A lysine sits in a loop of acyl-CoA thioester hydrolase, flanked by an arginine and a proline. Lysine offers a binder both a charged tip to pair with and a run of carbons to lean against, and this one was part of the site for a 90-residue minibinder. All the structures here were computed, and every shift in binding was a prediction, not a measurement.

The target: MKNIDSSFRVRYAETDQMGVVHHANYPVYLESARITWLDNLGISYKKLEQDGVMLPVYDLQLTYVKPAFFDDIITVKVSLREAPGVKIIFDYKLYNQHDELLTKAATTLIFVDAKTRKPIRCPKPIFDIIMG

The starting binder: GEIEFIMDKDGKLYPKSKELNEKLLKALEEYQKEQNLTPEDLEEILKIYGIYISEDGKIVVKAPGAGIEFLKILFEEEEEEKKKKKKKKR

Predicted structure:
């Protein structure tokens, strides 16, 4: 299984009045990291959608271990839990610049045919790239 | 409308009639065929939508939402296919 990291700096707009990243921002961090993970494999979200394949999020789980603060550098470590089928499951671990674990997460996405609006299996070409 | 569900005291939803239940089961079967889904794939999809089939063959939806919407999509497609077959037969 492939591990692809991404990093970003916490912006002031993401923090509450105590300087702590508000819990509602984490799904955006996960989305960015997931898109980067796929991009690094050559799988563009935009290309998928142009080809009629959508990947809506079905389930999101977050466990907040330690707060993140304004100006922290967050590294998101993304991994694939299992071979994709109808769904694809990503596991995430977020660390600060001191290598302290901040957050654990998982997202489950479903492959959907955009025209029929029905779930489908991960398309063969995509499956082969992910598992290759 | 044409596709209606009844909610029981536990919040679970069932097709209003036996006829609707049979039509929805047929629509699920056609969906499975169309998409080349294994039985395991279909079961996983139903679980994602909070849908299961009871031991006596009744479709049960755990809560209002995406599961009902999914069944409506399948029902509408199957009804359209039946209309096309009737037109060709005439």

In the starting model, the binder's Y31, L74 and E77 lay against the target's K118, which formed salt bridges with E34 and E77. The binder's I45, Y49 and F70 gathered around the target's P119, and I73 rested on R117. From the binder's second helix, D41 paired with the target's R121, E44 paired with K87, and I48 reached the strand residues Y58 and I110. Each step tested a set of substitutions on the running best, initially this design.

With Q35Y, I48K and Y52V, the binder was predicted to grip the target far worse. No reliable bound structure emerged. Q35, in the first helix, had only grazed the target's loop, and Y52 had no lasting contact. I48, however, had covered Y58 and I110, so putting a charge on that greasy patch was a plausible cost.

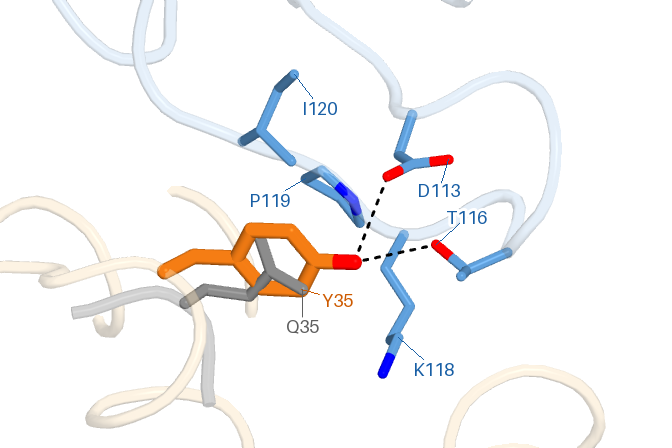
Q35Y near the target's D113, T116 and K118 to I120, with the old side chain gray, the new one orange and target residues blue. Each close-up shows one of several predicted models, with close polar atoms joined by dashes; only those that persist from model to model count as bonds in the text.

Once L37A, L74R and E77Y were in the sequence, predicted affinity was much lower. The model could not settle on a complex. L37, in a binder loop, had barely reached R121, but the other substitutions removed an acid from the target's K118 and put a positive charge beside it, probably an unfriendly combination.

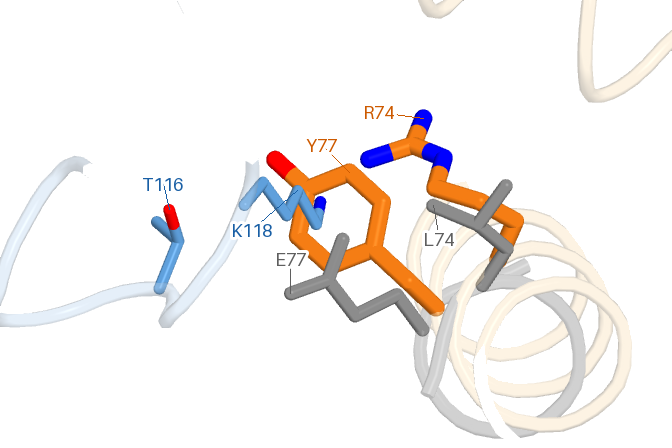
E77Y and L74R with the target's T116 and K118.

The F70I, L74I and E77L substitutions, all in the third helix, compromised predicted affinity. I70 still met P119, while I74 drew back from K118. L77 touched T116 and K118 but could not form the glutamate's salt bridge, which may have accounted for the drop.

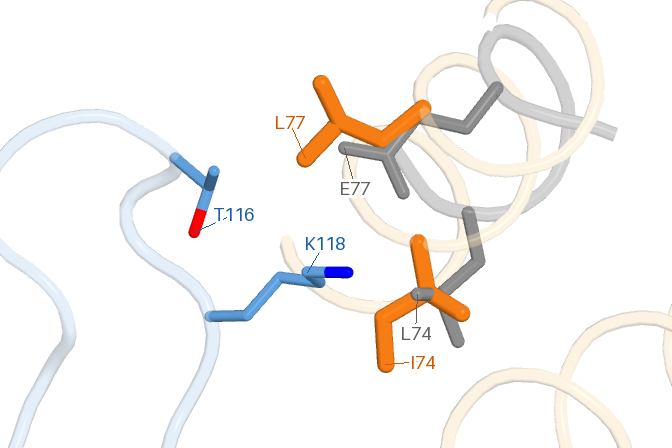
E77L and L74I beside the target's T116 and K118.

With E44D, Y49D and L74F, the modelled grip was far weaker, and the binder's placement became uncertain. E44D shortened the partner of K87, and L74F added bulk beside K118. Y49D looked the harshest, trading an aromatic ring on the target's P119 for a charge that a proline ring cannot satisfy.

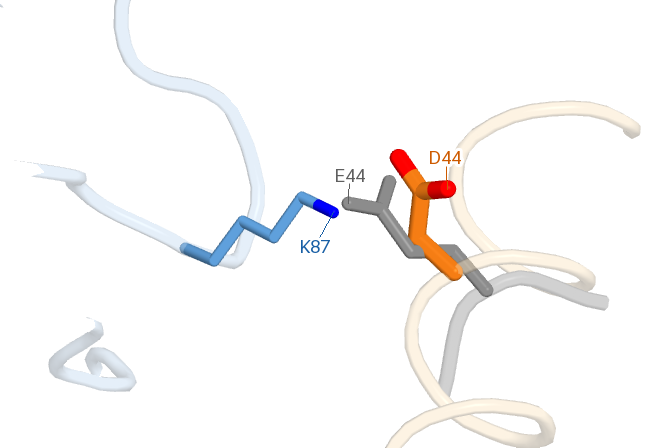
E44D and the target's K87.

Once E34M, F70V and E77D were in place, expected affinity was about the same, so the starting design remained the running best. M34 lost the salt bridge to K118 and V70 no longer reached P119, but D77 kept its pairing with the lysine. The binder's Y31 picked up P119 and its E44 picked up V86, perhaps making up the difference.

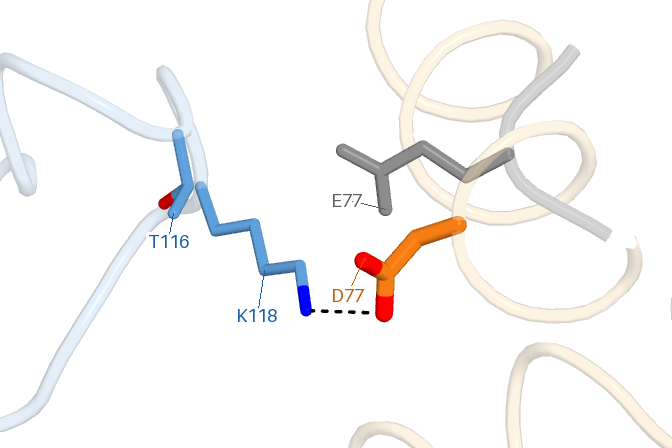
E77D next to the target's T116 and K118.

Y31Q, I73A and E77K sharply reduced predicted affinity. There was no dependable complex to inspect. The binder's Y31 had lain along K118 while hydrogen bonding to the backbone of P119, a double job that glutamine would struggle to copy. Alanine also offered R117 less surface, and E77K turned attraction to K118 into likely repulsion.

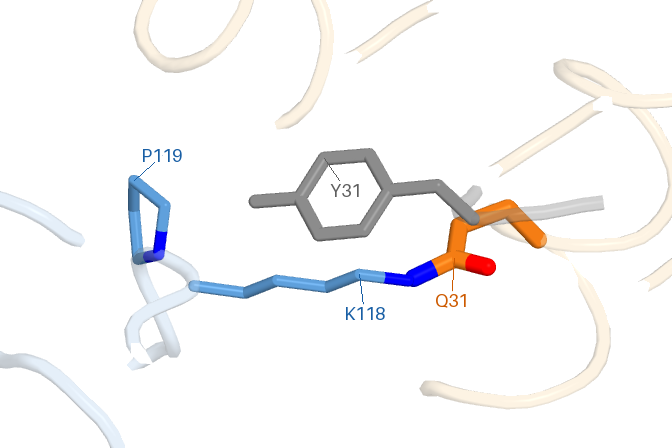
Y31Q with the target's K118 and P119.

With L37I, L74M and E77Q, the binder held on less well in the prediction. M74 still lay against K118, and Q77 replaced the salt bridge with a hydrogen bond. I37 only skimmed V86 and R121, and the binder's D41 stopped packing against R121. These modest changes pointed to no single culprit.

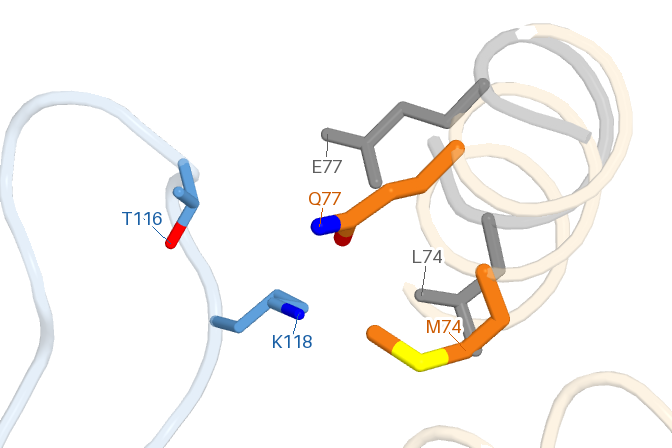
E77Q and L74M beside the target's T116 and K118.

Once Y31V, I45F and I48F were introduced, computed affinity was far lower. No convincing binding mode remained. Valine lacked the reach and hydroxyl of Y31, and the phenylalanines may have been too bulky where isoleucines had fitted against the target's V86 and P119, and Y58 and I110.

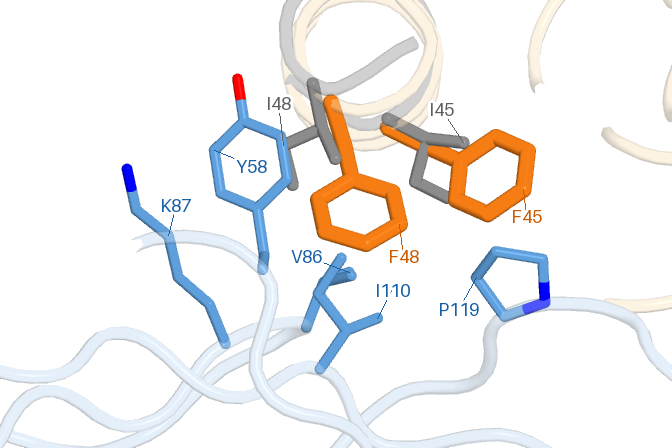
I48F and I45F, overlaid on the earlier design's pose, with the target's Y58, V86, K87, I110 and P119.

E44D, L74I and E77D boosted predicted affinity, and this variant became the running best. The shorter acids kept their salt bridges, D44 to the target's K87 and D77 to K118, while I74 only brushed K118. The contacts did not explain the gain. Each substitution had already appeared in a set that failed to improve, a reminder that a group's result says little about any one member.

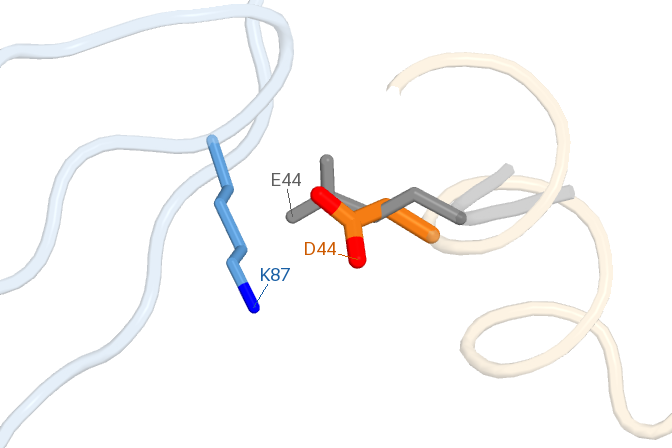
E44D alongside the target's K87.

With D41E, I45V and I73V, the predicted grip was about the same, and the running best stayed. E41 preserved the salt bridge to R121, and V45 still covered V86 and P119. V73 let go of R117 but stayed on K118. Keeping each side chain's character seemingly allowed small changes in length.

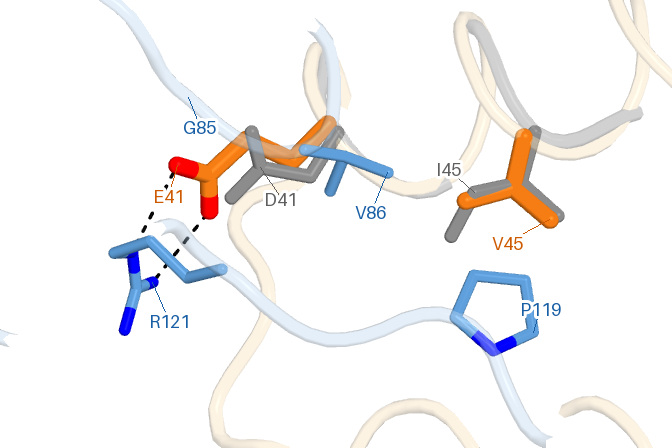
D41E and I45V with the target's G85, V86, P119 and R121.

Once N36D, L37F and I48M were added, expected affinity was lower. In the binder's loop, D36 made a backbone hydrogen bond with R121 and F37 spread over V86, I120 and R121, while M48 kept Y58 and I110. The binder's D41 lost its packing on R121, so the new ring may have crowded it, though the cause was unclear.

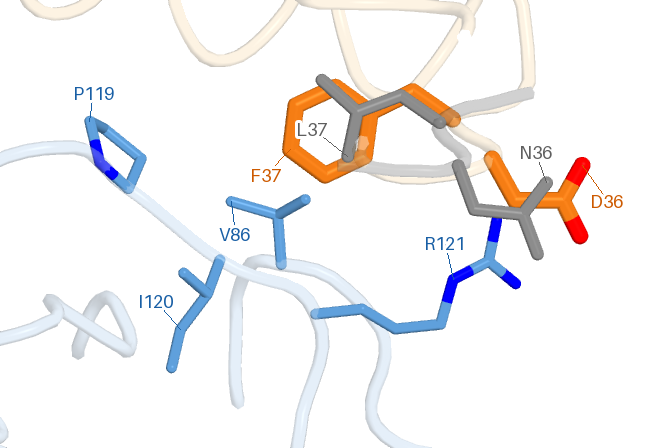
L37F and N36D near the target's V86 and P119 to R121.

Q35Y, I48M and F70L raised predicted affinity and were carried forward. Where the glutamine had merely grazed the loop, Y35 hydrogen bonded to the target's D113 and T116 and settled against D113, K118 and I120. M48 added K87 to its contacts with Y58 and I110, and L70 stayed on P119, although the binder's D44 lost its salt bridge to K87. The tyrosine was the likeliest contributor, which suggested that the first step had suffered from its other substitutions.

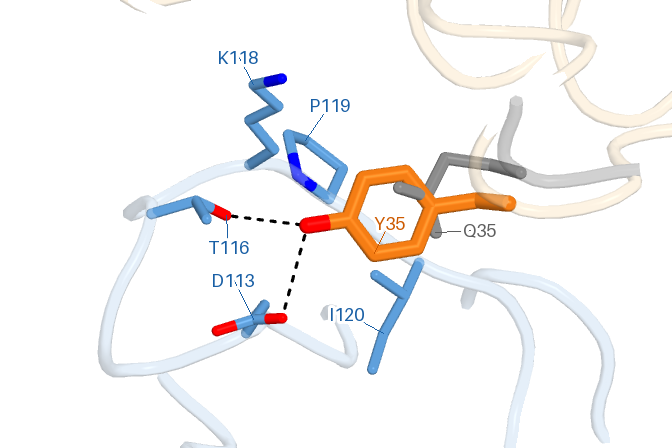
Q35Y among the target's D113, T116 and K118 to I120.

With Y35H, I73R and D77E, the binder was expected to grip worse. The shorter H35 lost the hydrogen bonds to D113 and T116, and R73 brought a positive charge close to the target's R117. Either could have hurt. E77 still paired with K118, but the binder's E34 no longer did, while D44 regained K87.

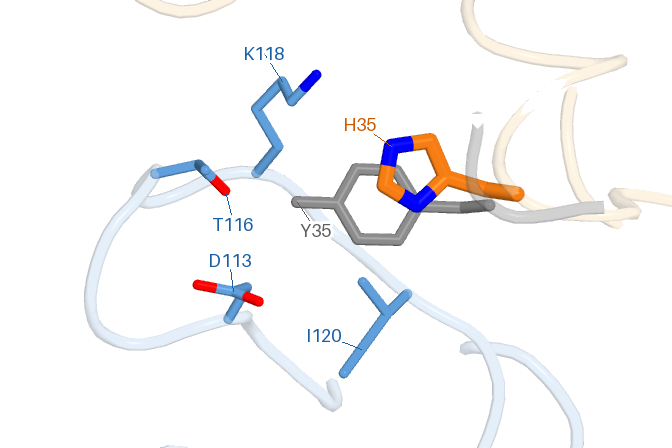
Y35H with the target's D113, T116, K118 and I120.

Once Y31K, E34K and D41M were in the sequence, predicted affinity fell steeply, and the complex could not be modelled reliably. The set removed acidic partners from the target's K118 and R121 and put lysines next to K118, probably a poor match for so positive a loop.

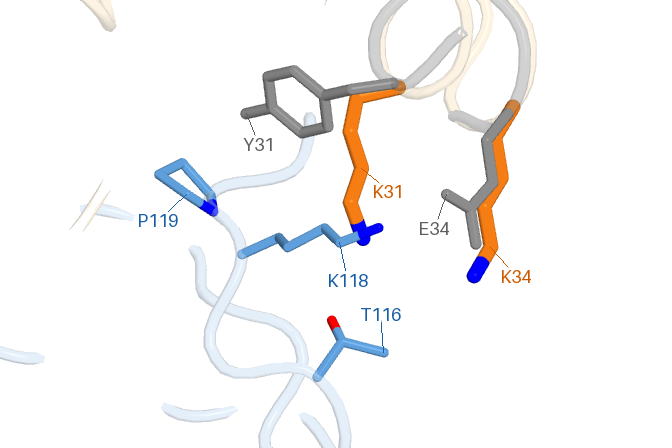
Y31K and E34K, superimposed on the earlier design's pose, with the target's T116, K118 and P119.

D41N, M48A and I73F badly compromised computed affinity. The binder found no clear resting place. Asparagine could not form a salt bridge with R121, phenylalanine added bulk at R117, and alanine was presumably too small to cover Y58, K87 and I110 as methionine had.

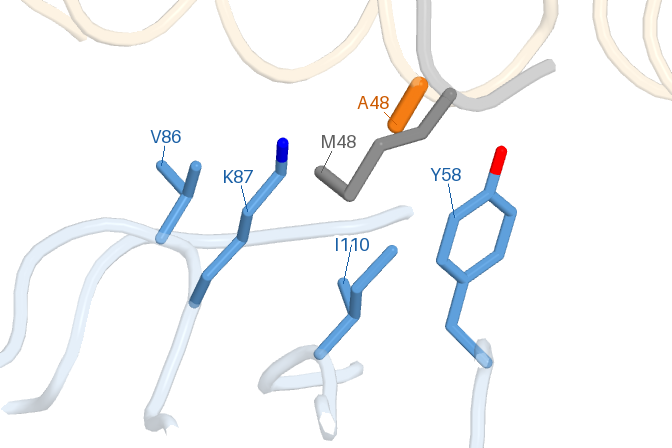
M48A facing the target's Y58, V86, K87 and I110.

With N36D, D41E and D77Q, the modelled grip was stronger, making this the running best. D36 formed a backbone hydrogen bond with R121, and the longer E41 lay against that arginine while keeping the salt bridge. Q77 gave up its charge pairing but hydrogen bonded to K118 and to the backbone of T116. Glutamine at 77 had also been in a weaker design, so its value probably depended on its neighbors.

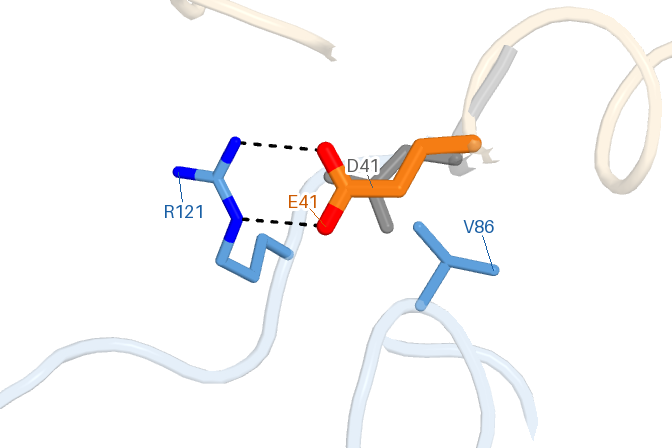
D41E with the target's V86 and R121.

Once Y31N, Y35F and Q77L were in place, predicted affinity was far lower. No trustworthy complex was found. F35 lacked the hydroxyl for D113 and T116, L77 could not hydrogen bond through its side chain, and N31 was much shorter than tyrosine. Together they probably stripped away much of the polar hold on the loop.

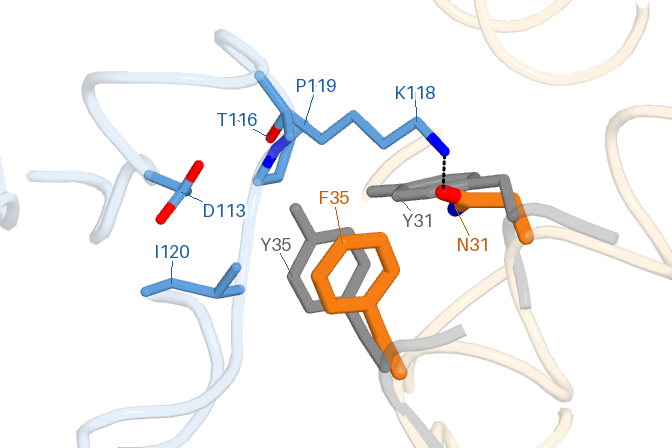
Y35F and Y31N near the target's D113, T116 and K118 to I120.

Y35E, M48H and Q77D cut expected affinity heavily. E35 touched I120 and hydrogen bonded to the backbone of R121, but abandoned D113 and T116. H48 kept only Y58, and the binder's E41, I45 and I74 slipped off V86, P119 and K118, respectively. New salt bridges from D77 and E78 to K118 apparently could not replace the lost fit.

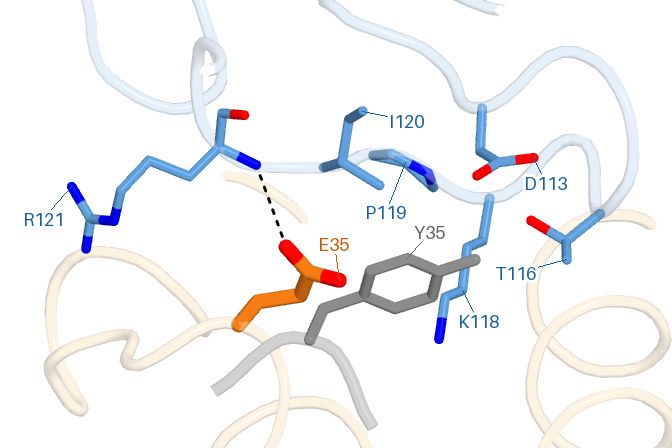
Y35E with the target's D113, T116 and K118 to R121.

With E41Y, Y49V and L70K, the binder was predicted to grip far worse. Its position on the target was left unresolved. The set removed the acid facing R121, shrank the ring that had covered I110 and P119, and put a charge beside that proline, all plausible liabilities.

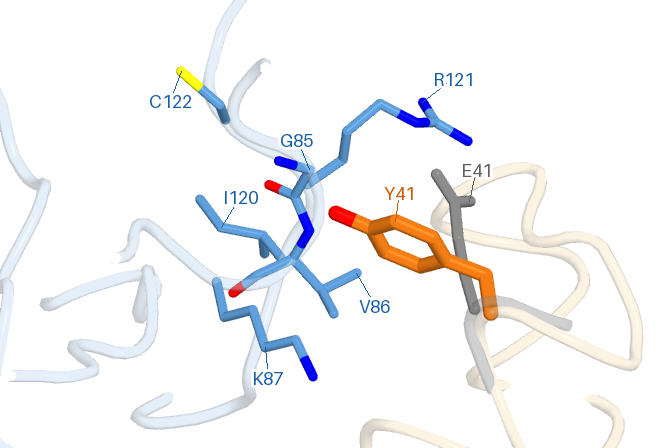
E41Y, laid over the earlier design's pose, with the target's G85 to K87 and I120 to C122.

The best design overall came from the step that added N36D, D41E and D77Q. It differed from the start by Q35Y, N36D, D41E, E44D, I48M, F70L, L74I and E77Q, and was predicted to bind far better, with a confidently modelled interface.

Its sequence: GEIEFIMDKDGKLYPKSKELNEKLLKALEEYQKEYDLTPEELEDILKMYGIYISEDGKIVVKAPGAGIELLKIIFEQEEEEKKKKKKKKR

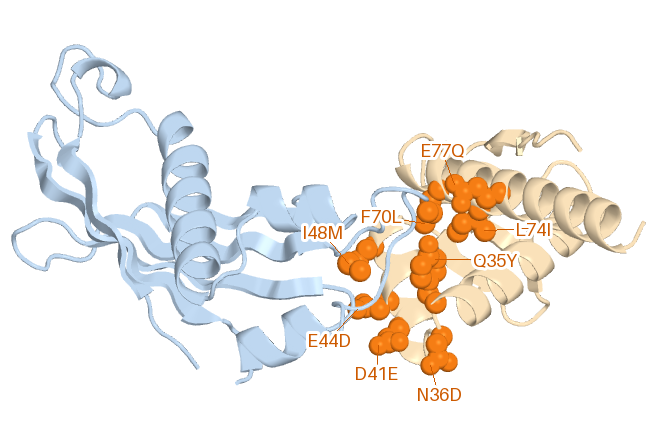
The whole final complex, with the target pale blue, the binder pale orange and side chains that differ from the start as orange spheres.

Since substitutions always came in groups, the lessons were inferences. The predictions favored a binder that surrounded the target's K118 and gripped the loop around it. That meant tyrosine at binder position 31, reaching the backbone of P119, and tyrosine at 35, reaching D113 and T116. Position 77 suited an acid or glutamine, and 41 an acid facing R121, with D36 adding a backbone hydrogen bond nearby. The salt bridges from 34 and 44 seemed more dispensable.

For the nonpolar surface, the predictions favored isoleucine or valine at 45 against V86 and P119, methionine or isoleucine at 48 over Y58 and I110, tyrosine at 49, and medium-sized hydrophobic side chains at 70, 73 and 74. They disfavored sets that put positive charges near the target's R117 and K118, placed charges on the greasy patches, forced phenylalanine into 45 and 48, or replaced any of the tyrosines at 31, 35 and 49.